The starting design is an antibody Fv modelled against L-dopachrome isomerase from Salinivirgaceae, or possibly one domain of it. All structures and outcomes here are predictions, untested by experiment.

Target: MPYFKISMNKLLSGEQKHRALKSMHQLVVEALKKPDRFVMTSIADSQAMHFGLSDDPVAFVEFKSIGLPDTKALSAAICDLIMKEFDIEPDRVYIEFVDEPRNMFGHNRTTFEK

Starting design, numbered sequentially along each chain: VH: QVQLVQSGAEVKKPGSSVKVSCKASGGTDSSNLVSWVRQAPGQGLEWMGWIVTINDNTNYAQKFQGRVIITADESSNTAYMELNSLKSEDTAVYYCAKAIRIRVLLGGRDKSIPILIWGQGTMVTVSS VL: DIVLTQTPLSLPVSLGDQASISCRSSQSLLLSSGTTYLHWYLQKPGQSPKLLIYKVSNRLSGVPDRFSGSGSGTDFTLKISRVEAEDLGVYFCSQRDVSYRYTFGAGTKLELK

The light chain sits on a target helix carrying Asp80, Met83 and Lys84, and on the acidic loop that follows. Light Lys55 forms a salt bridge with target Asp87, and light Arg96 with Glu89. Heavy CDR-H3 reaches the same loop and a separate one at Asp56. Each trial is compared with the parent, the best design so far.

Trial 1 combines heavy R103Q and light S33D. Arg103 forms a salt bridge with target Asp56, while Ser33 makes a backbone hydrogen bond with target Lys84 and nestles against Glu85 and Phe86. Computed binding goes down sharply, and no reliable pose emerges. Both replacements make the binder more negative beside acidic residues, which may explain the loss.

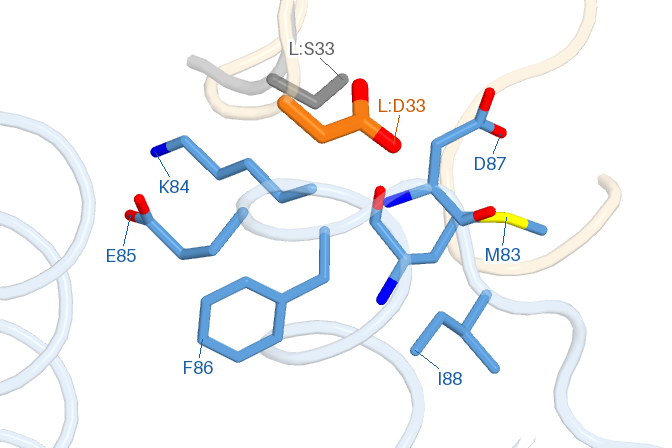
Light S33D overlaid on the parent's pose near target Lys84, Glu85 and Phe86, with the old side chain gray, the new one orange and the target blue. In every panel, a dashed line is a polar contact in that particular model; only those that persist from model to model count as bonds in the text.

Trial 2 makes two light replacements, S32W and S99T. Ser32 lies against target Lys84 and Glu85 and forms backbone hydrogen bonds with Arg19 and Lys84. Ser99 hydrogen bonds to target Asp80. Computed binding goes down, leaving the pose uncertain. Tryptophan may crowd the close backbone approach, though threonine's extra methyl could also interfere.

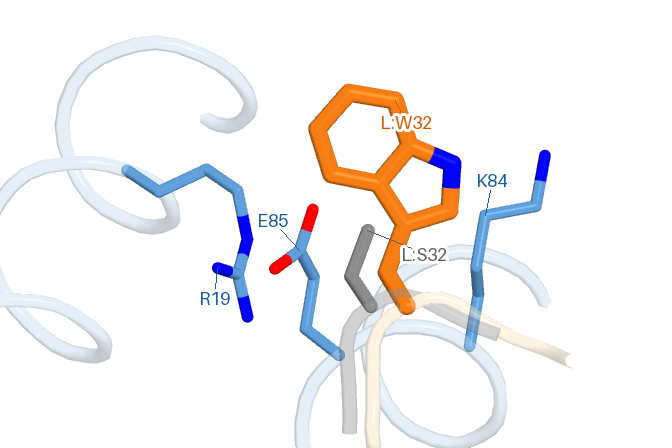
Light S32W with target Arg19, Lys84 and Glu85.

In trial 3, heavy S112K accompanies light S99H. Both serines hydrogen bond to target aspartates, Ser112 to Asp56 and Ser99 to Asp80. Again computed binding goes down, with no trustworthy placement. Lysine would seem to suit an aspartate, but either new side chain may be unable to reproduce serine's short-range bond.

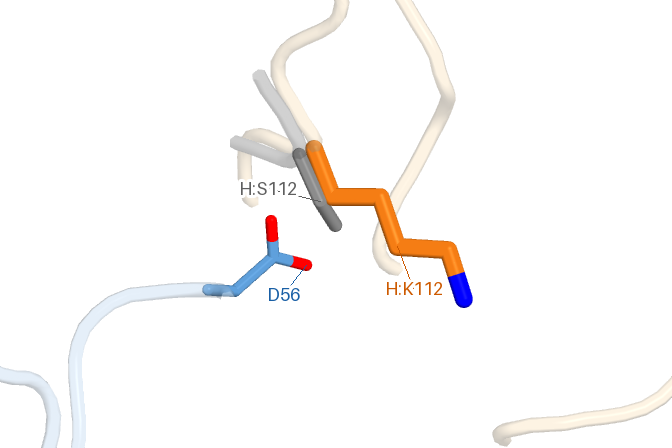
Heavy S112K with target Asp56.

Trial 4 tests heavy S31D and light Y37F. Ser31 only grazes target Asp91, whereas Tyr37 rests on Met83 and hydrogen bonds to Asp87. Computed binding holds about level, so the parent stays. Asp31 makes no lasting contact, and Phe37 keeps the Met83 packing without the hydrogen bond. That bond seems dispensable, perhaps because light Thr35 and Lys55 also engage Asp87.

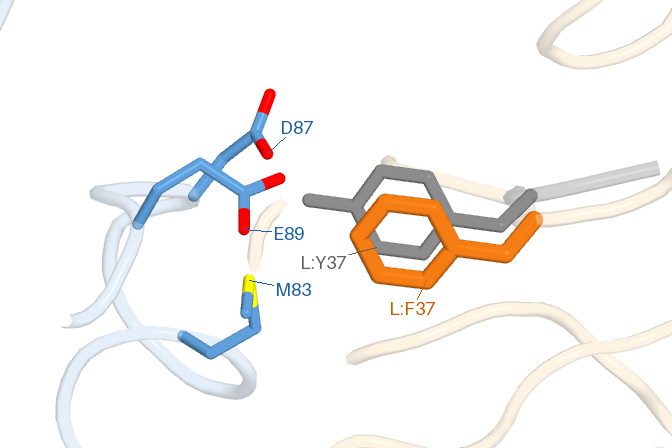
Light Y37F with target Met83, Asp87 and Glu89.

Trial 5 pairs heavy R101H with light S33N. Arg101 forms a salt bridge with target Asp91 and leans on Glu89 and Arg92, while Ser33 sits against Lys84 to Phe86. Computed binding goes down steeply, and the model cannot settle on a pose. Histidine is shorter than arginine and mostly neutral, so it probably loses the bridge, and asparagine may be too large for serine's niche.

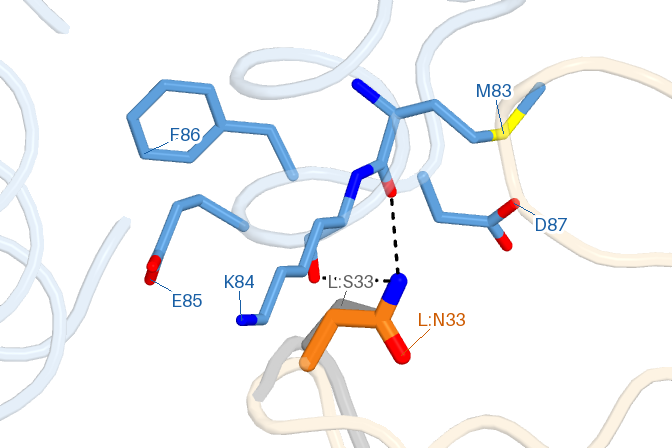
Light S33N with target Met83 through Asp87.

Light S32L and V98F make up trial 6. Ser32 holds target Arg19 and Lys84 through backbone hydrogen bonds, and Val98 fits against Asp80, Met83 and Lys84. With this pair, computed binding goes down and the pose becomes doubtful. Both replacements add bulk against the helix, where there may be little spare room.

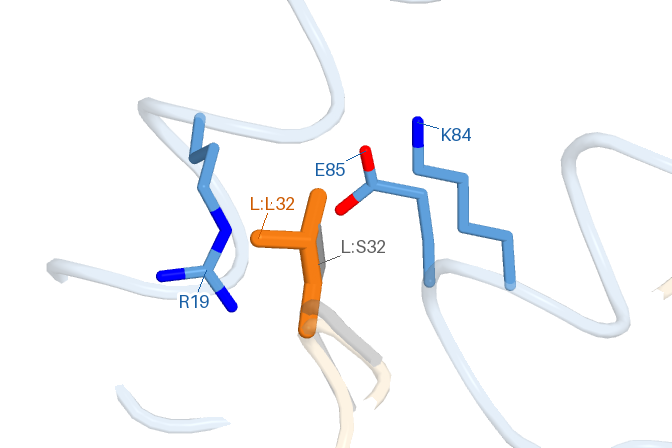
Light S32L with target Arg19, Lys84 and Glu85.

Trial 7 introduces heavy N32S and K111E. Asn32 has no consistent target contact, and Lys111 just brushes Asp56. Computed binding is essentially unchanged, and neither replacement is kept. Ser32 of the heavy chain stays clear, while Glu111 skims target Asp56 and Pro57. Elsewhere, light Ser32 gains packing on Arg19 and heavy Arg101 loses it on Glu89. The charge reversal is probably tolerated because it lies at the rim.

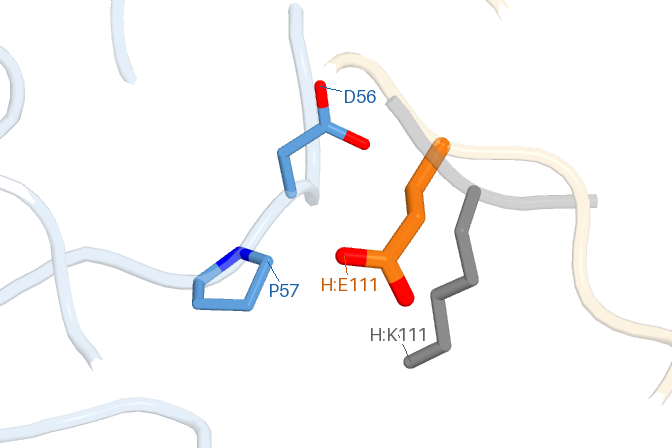
Heavy K111E with target Asp56 and Pro57.

Trial 8 joins heavy S112D to light Y100F. Ser112 hydrogen bonds to target Asp56, and Tyr100 lies on Met83 and Pro90 while hydrogen bonding to Glu89. Computed binding goes down, without a dependable pose. Likely causes are repulsion between the two aspartates, loss of the tyrosine hydroxyl, or both.

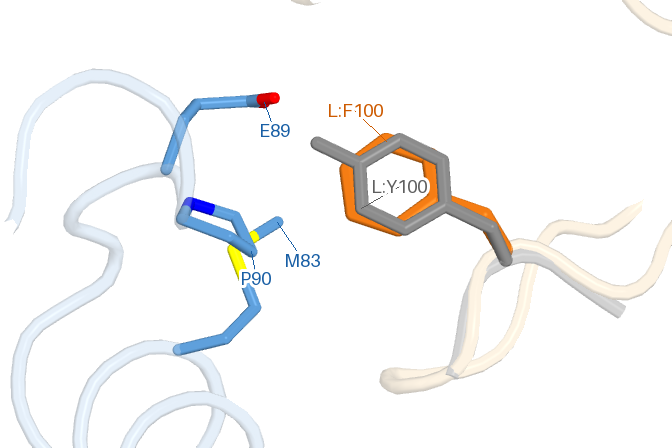
Light Y100F with target Met83, Glu89 and Pro90.

Trial 9 tries light L31Y and S99K. Leu31 rests on target Lys84, and Ser99 hydrogen bonds to Asp80. Computed binding goes up, and both replacements enter the parent. Tyr31 still rests on Lys84, while Lys99 lies along Asp80 and forms a salt bridge with it. Light Ser32 also gains packing on Arg19, and heavy Arg101 loses it on Glu89. Lysine offers reach and a full positive charge that threonine and histidine lack, making it a plausible cause, though tyrosine may contribute.

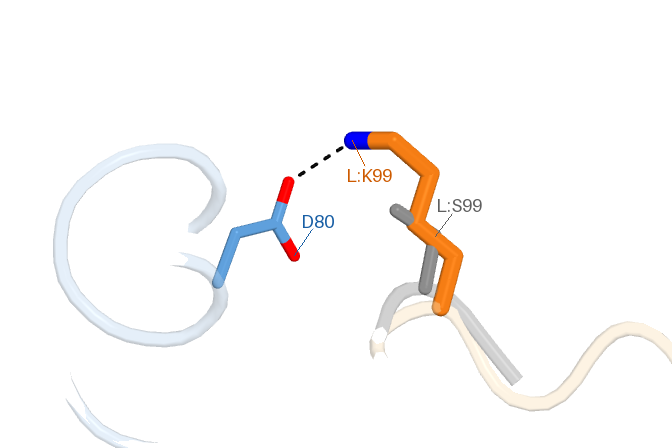
Light S99K with target Asp80.

Trial 10 makes heavy L106I and L116F, at CDR-H3 positions with no regular target contact. Computed binding stays about the same, and the parent stands. Neither new residue engages the target, although heavy Arg101 regains its packing on Glu89. Hydrophobic swaps away from the interface appear to offer little.

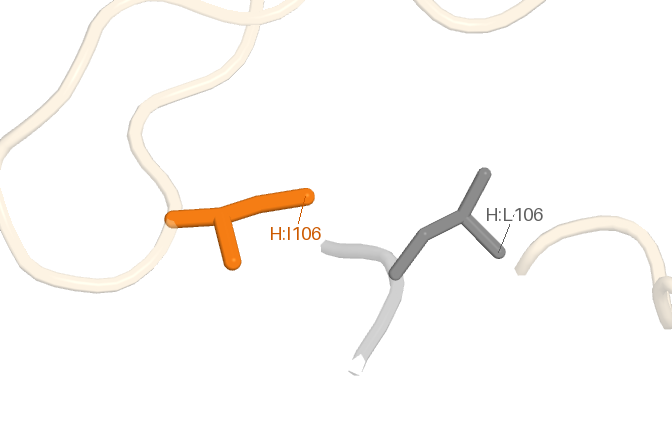
Heavy L106I, with the parent overlaid on the new pose and no target residue near enough to draw.

Trial 11 combines light S33K and K99H. Ser33 bonds to the backbone of target Lys84 and touches Glu85 through Asp87, while Lys99 pairs with Asp80. Computed binding goes down a long way, and no credible pose remains. Histidine probably gives up the salt bridge, and a long lysine may not fit at position 33.

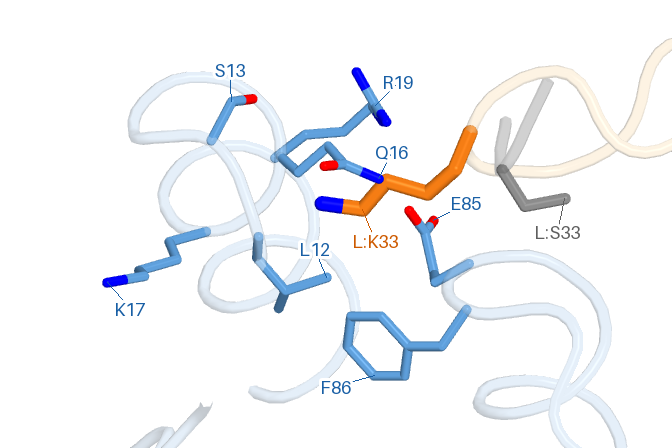
Light S33K overlaid on the parent's pose, with target residues including Gln16, Arg19, Glu85 and Phe86.

Trial 12 moves to CDR-H2 with heavy V52I and N57D. Neither original residue makes sustained contact with the target. Computed binding goes up, and this variant becomes the parent. Ile52 remains out of contact, but Asp57 meets target Lys72 in a salt bridge. Aspartate adds charge with almost no change in size, which likely accounts for the gain, though an indirect effect of isoleucine is possible.

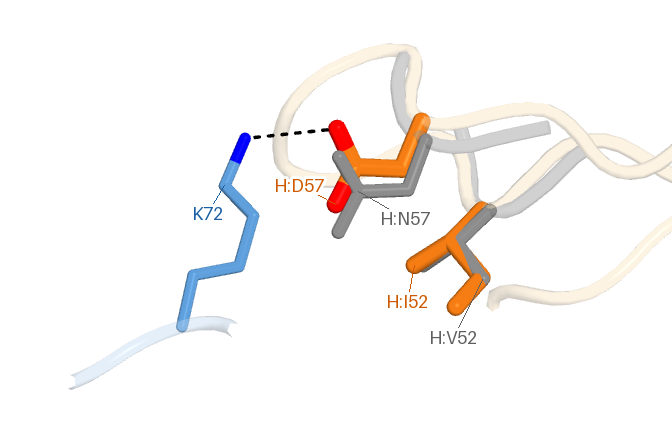
Heavy N57D and V52I with target Lys72.

Trial 13 tests light S33V and R96M. Ser33 tucks against target Lys84 to Phe86, and Arg96 forms a salt bridge with Glu89. Here computed binding goes down sharply, and the binder's placement is unresolved. Methionine cannot keep the bridge, and branched valine may disturb the backbone fit.

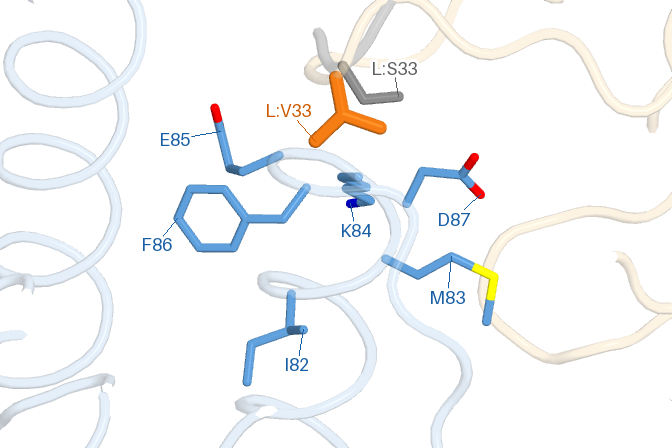
Light S33V overlaid on the parent's pose near target Ile82 through Asp87.

Trial 14 brings heavy A99K and P114T. Ala99 has no stable target contact, while Pro114 sits against Glu89. Computed binding goes up, and both are carried forward. Heavy Lys99 forms salt bridges with target Glu89 and Asp91, and Thr114 adds a hydrogen bond to Glu89 while keeping the packing. Light Arg96 gains contact with Met83, and light Tyr100 loses Pro90. Both new side chains complement the acidic loop, so they may share the credit.

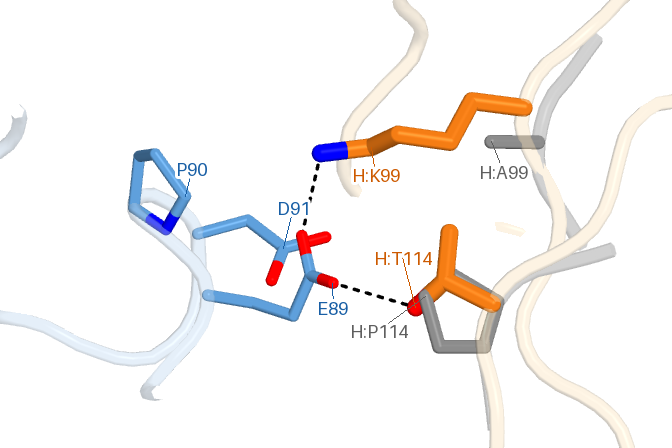
Heavy A99K and P114T with target Glu89, Pro90 and Asp91.

The best design comes from trial 14 and carries light L31Y and S99K with heavy V52I, N57D, A99K and P114T. Its computed binding is far above that of the start, although confidence in the modelled interface is only moderate.

Final design: VH: QVQLVQSGAEVKKPGSSVKVSCKASGGTDSSNLVSWVRQAPGQGLEWMGWIITINDDTNYAQKFQGRVIITADESSNTAYMELNSLKSEDTAVYYCAKKIRIRVLLGGRDKSITILIWGQGTMVTVSS VL: DIVLTQTPLSLPVSLGDQASISCRSSQSLLYSSGTTYLHWYLQKPGQSPKLLIYKVSNRLSGVPDRFSGSGSGTDFTLKISRVEAEDLGVYFCSQRDVKYRYTFGAGTKLELK

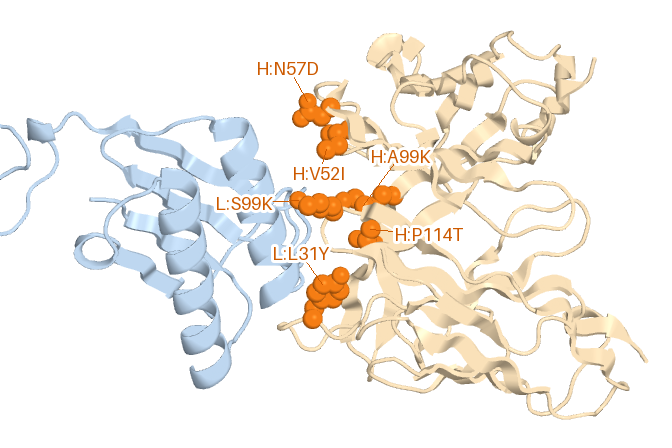
The final complex, with the target pale blue, the binder pale orange and side chains that differ from the start as orange spheres.

For this target, the predictions favor charges matched to their local partners. Positive side chains suit the acidic patch: light Lys99 at Asp80, light Lys55 at Asp87, light Arg96 at Glu89, heavy Lys99 at Glu89 and Asp91, and heavy Arg101 at Asp91. Target Lys72 instead suits an acid, heavy Asp57. Hydroxyls fit at heavy Ser112, facing Asp56, and at heavy Thr114 and light Tyr100, facing Glu89. Light Tyr31, Tyr37 and Val98 supply packing around Met83 and Lys84, with the ring at 37 apparently mattering more than its hydroxyl.

The predictions also favor keeping light Ser32 and Ser33 small, where the binder's backbone meets the helix end. They disfavor extra bulk there or at light Val98, removing established salt bridges, and placing acids directly against the target's own. Since every trial changes two residues, these preferences for individual positions remain inferences.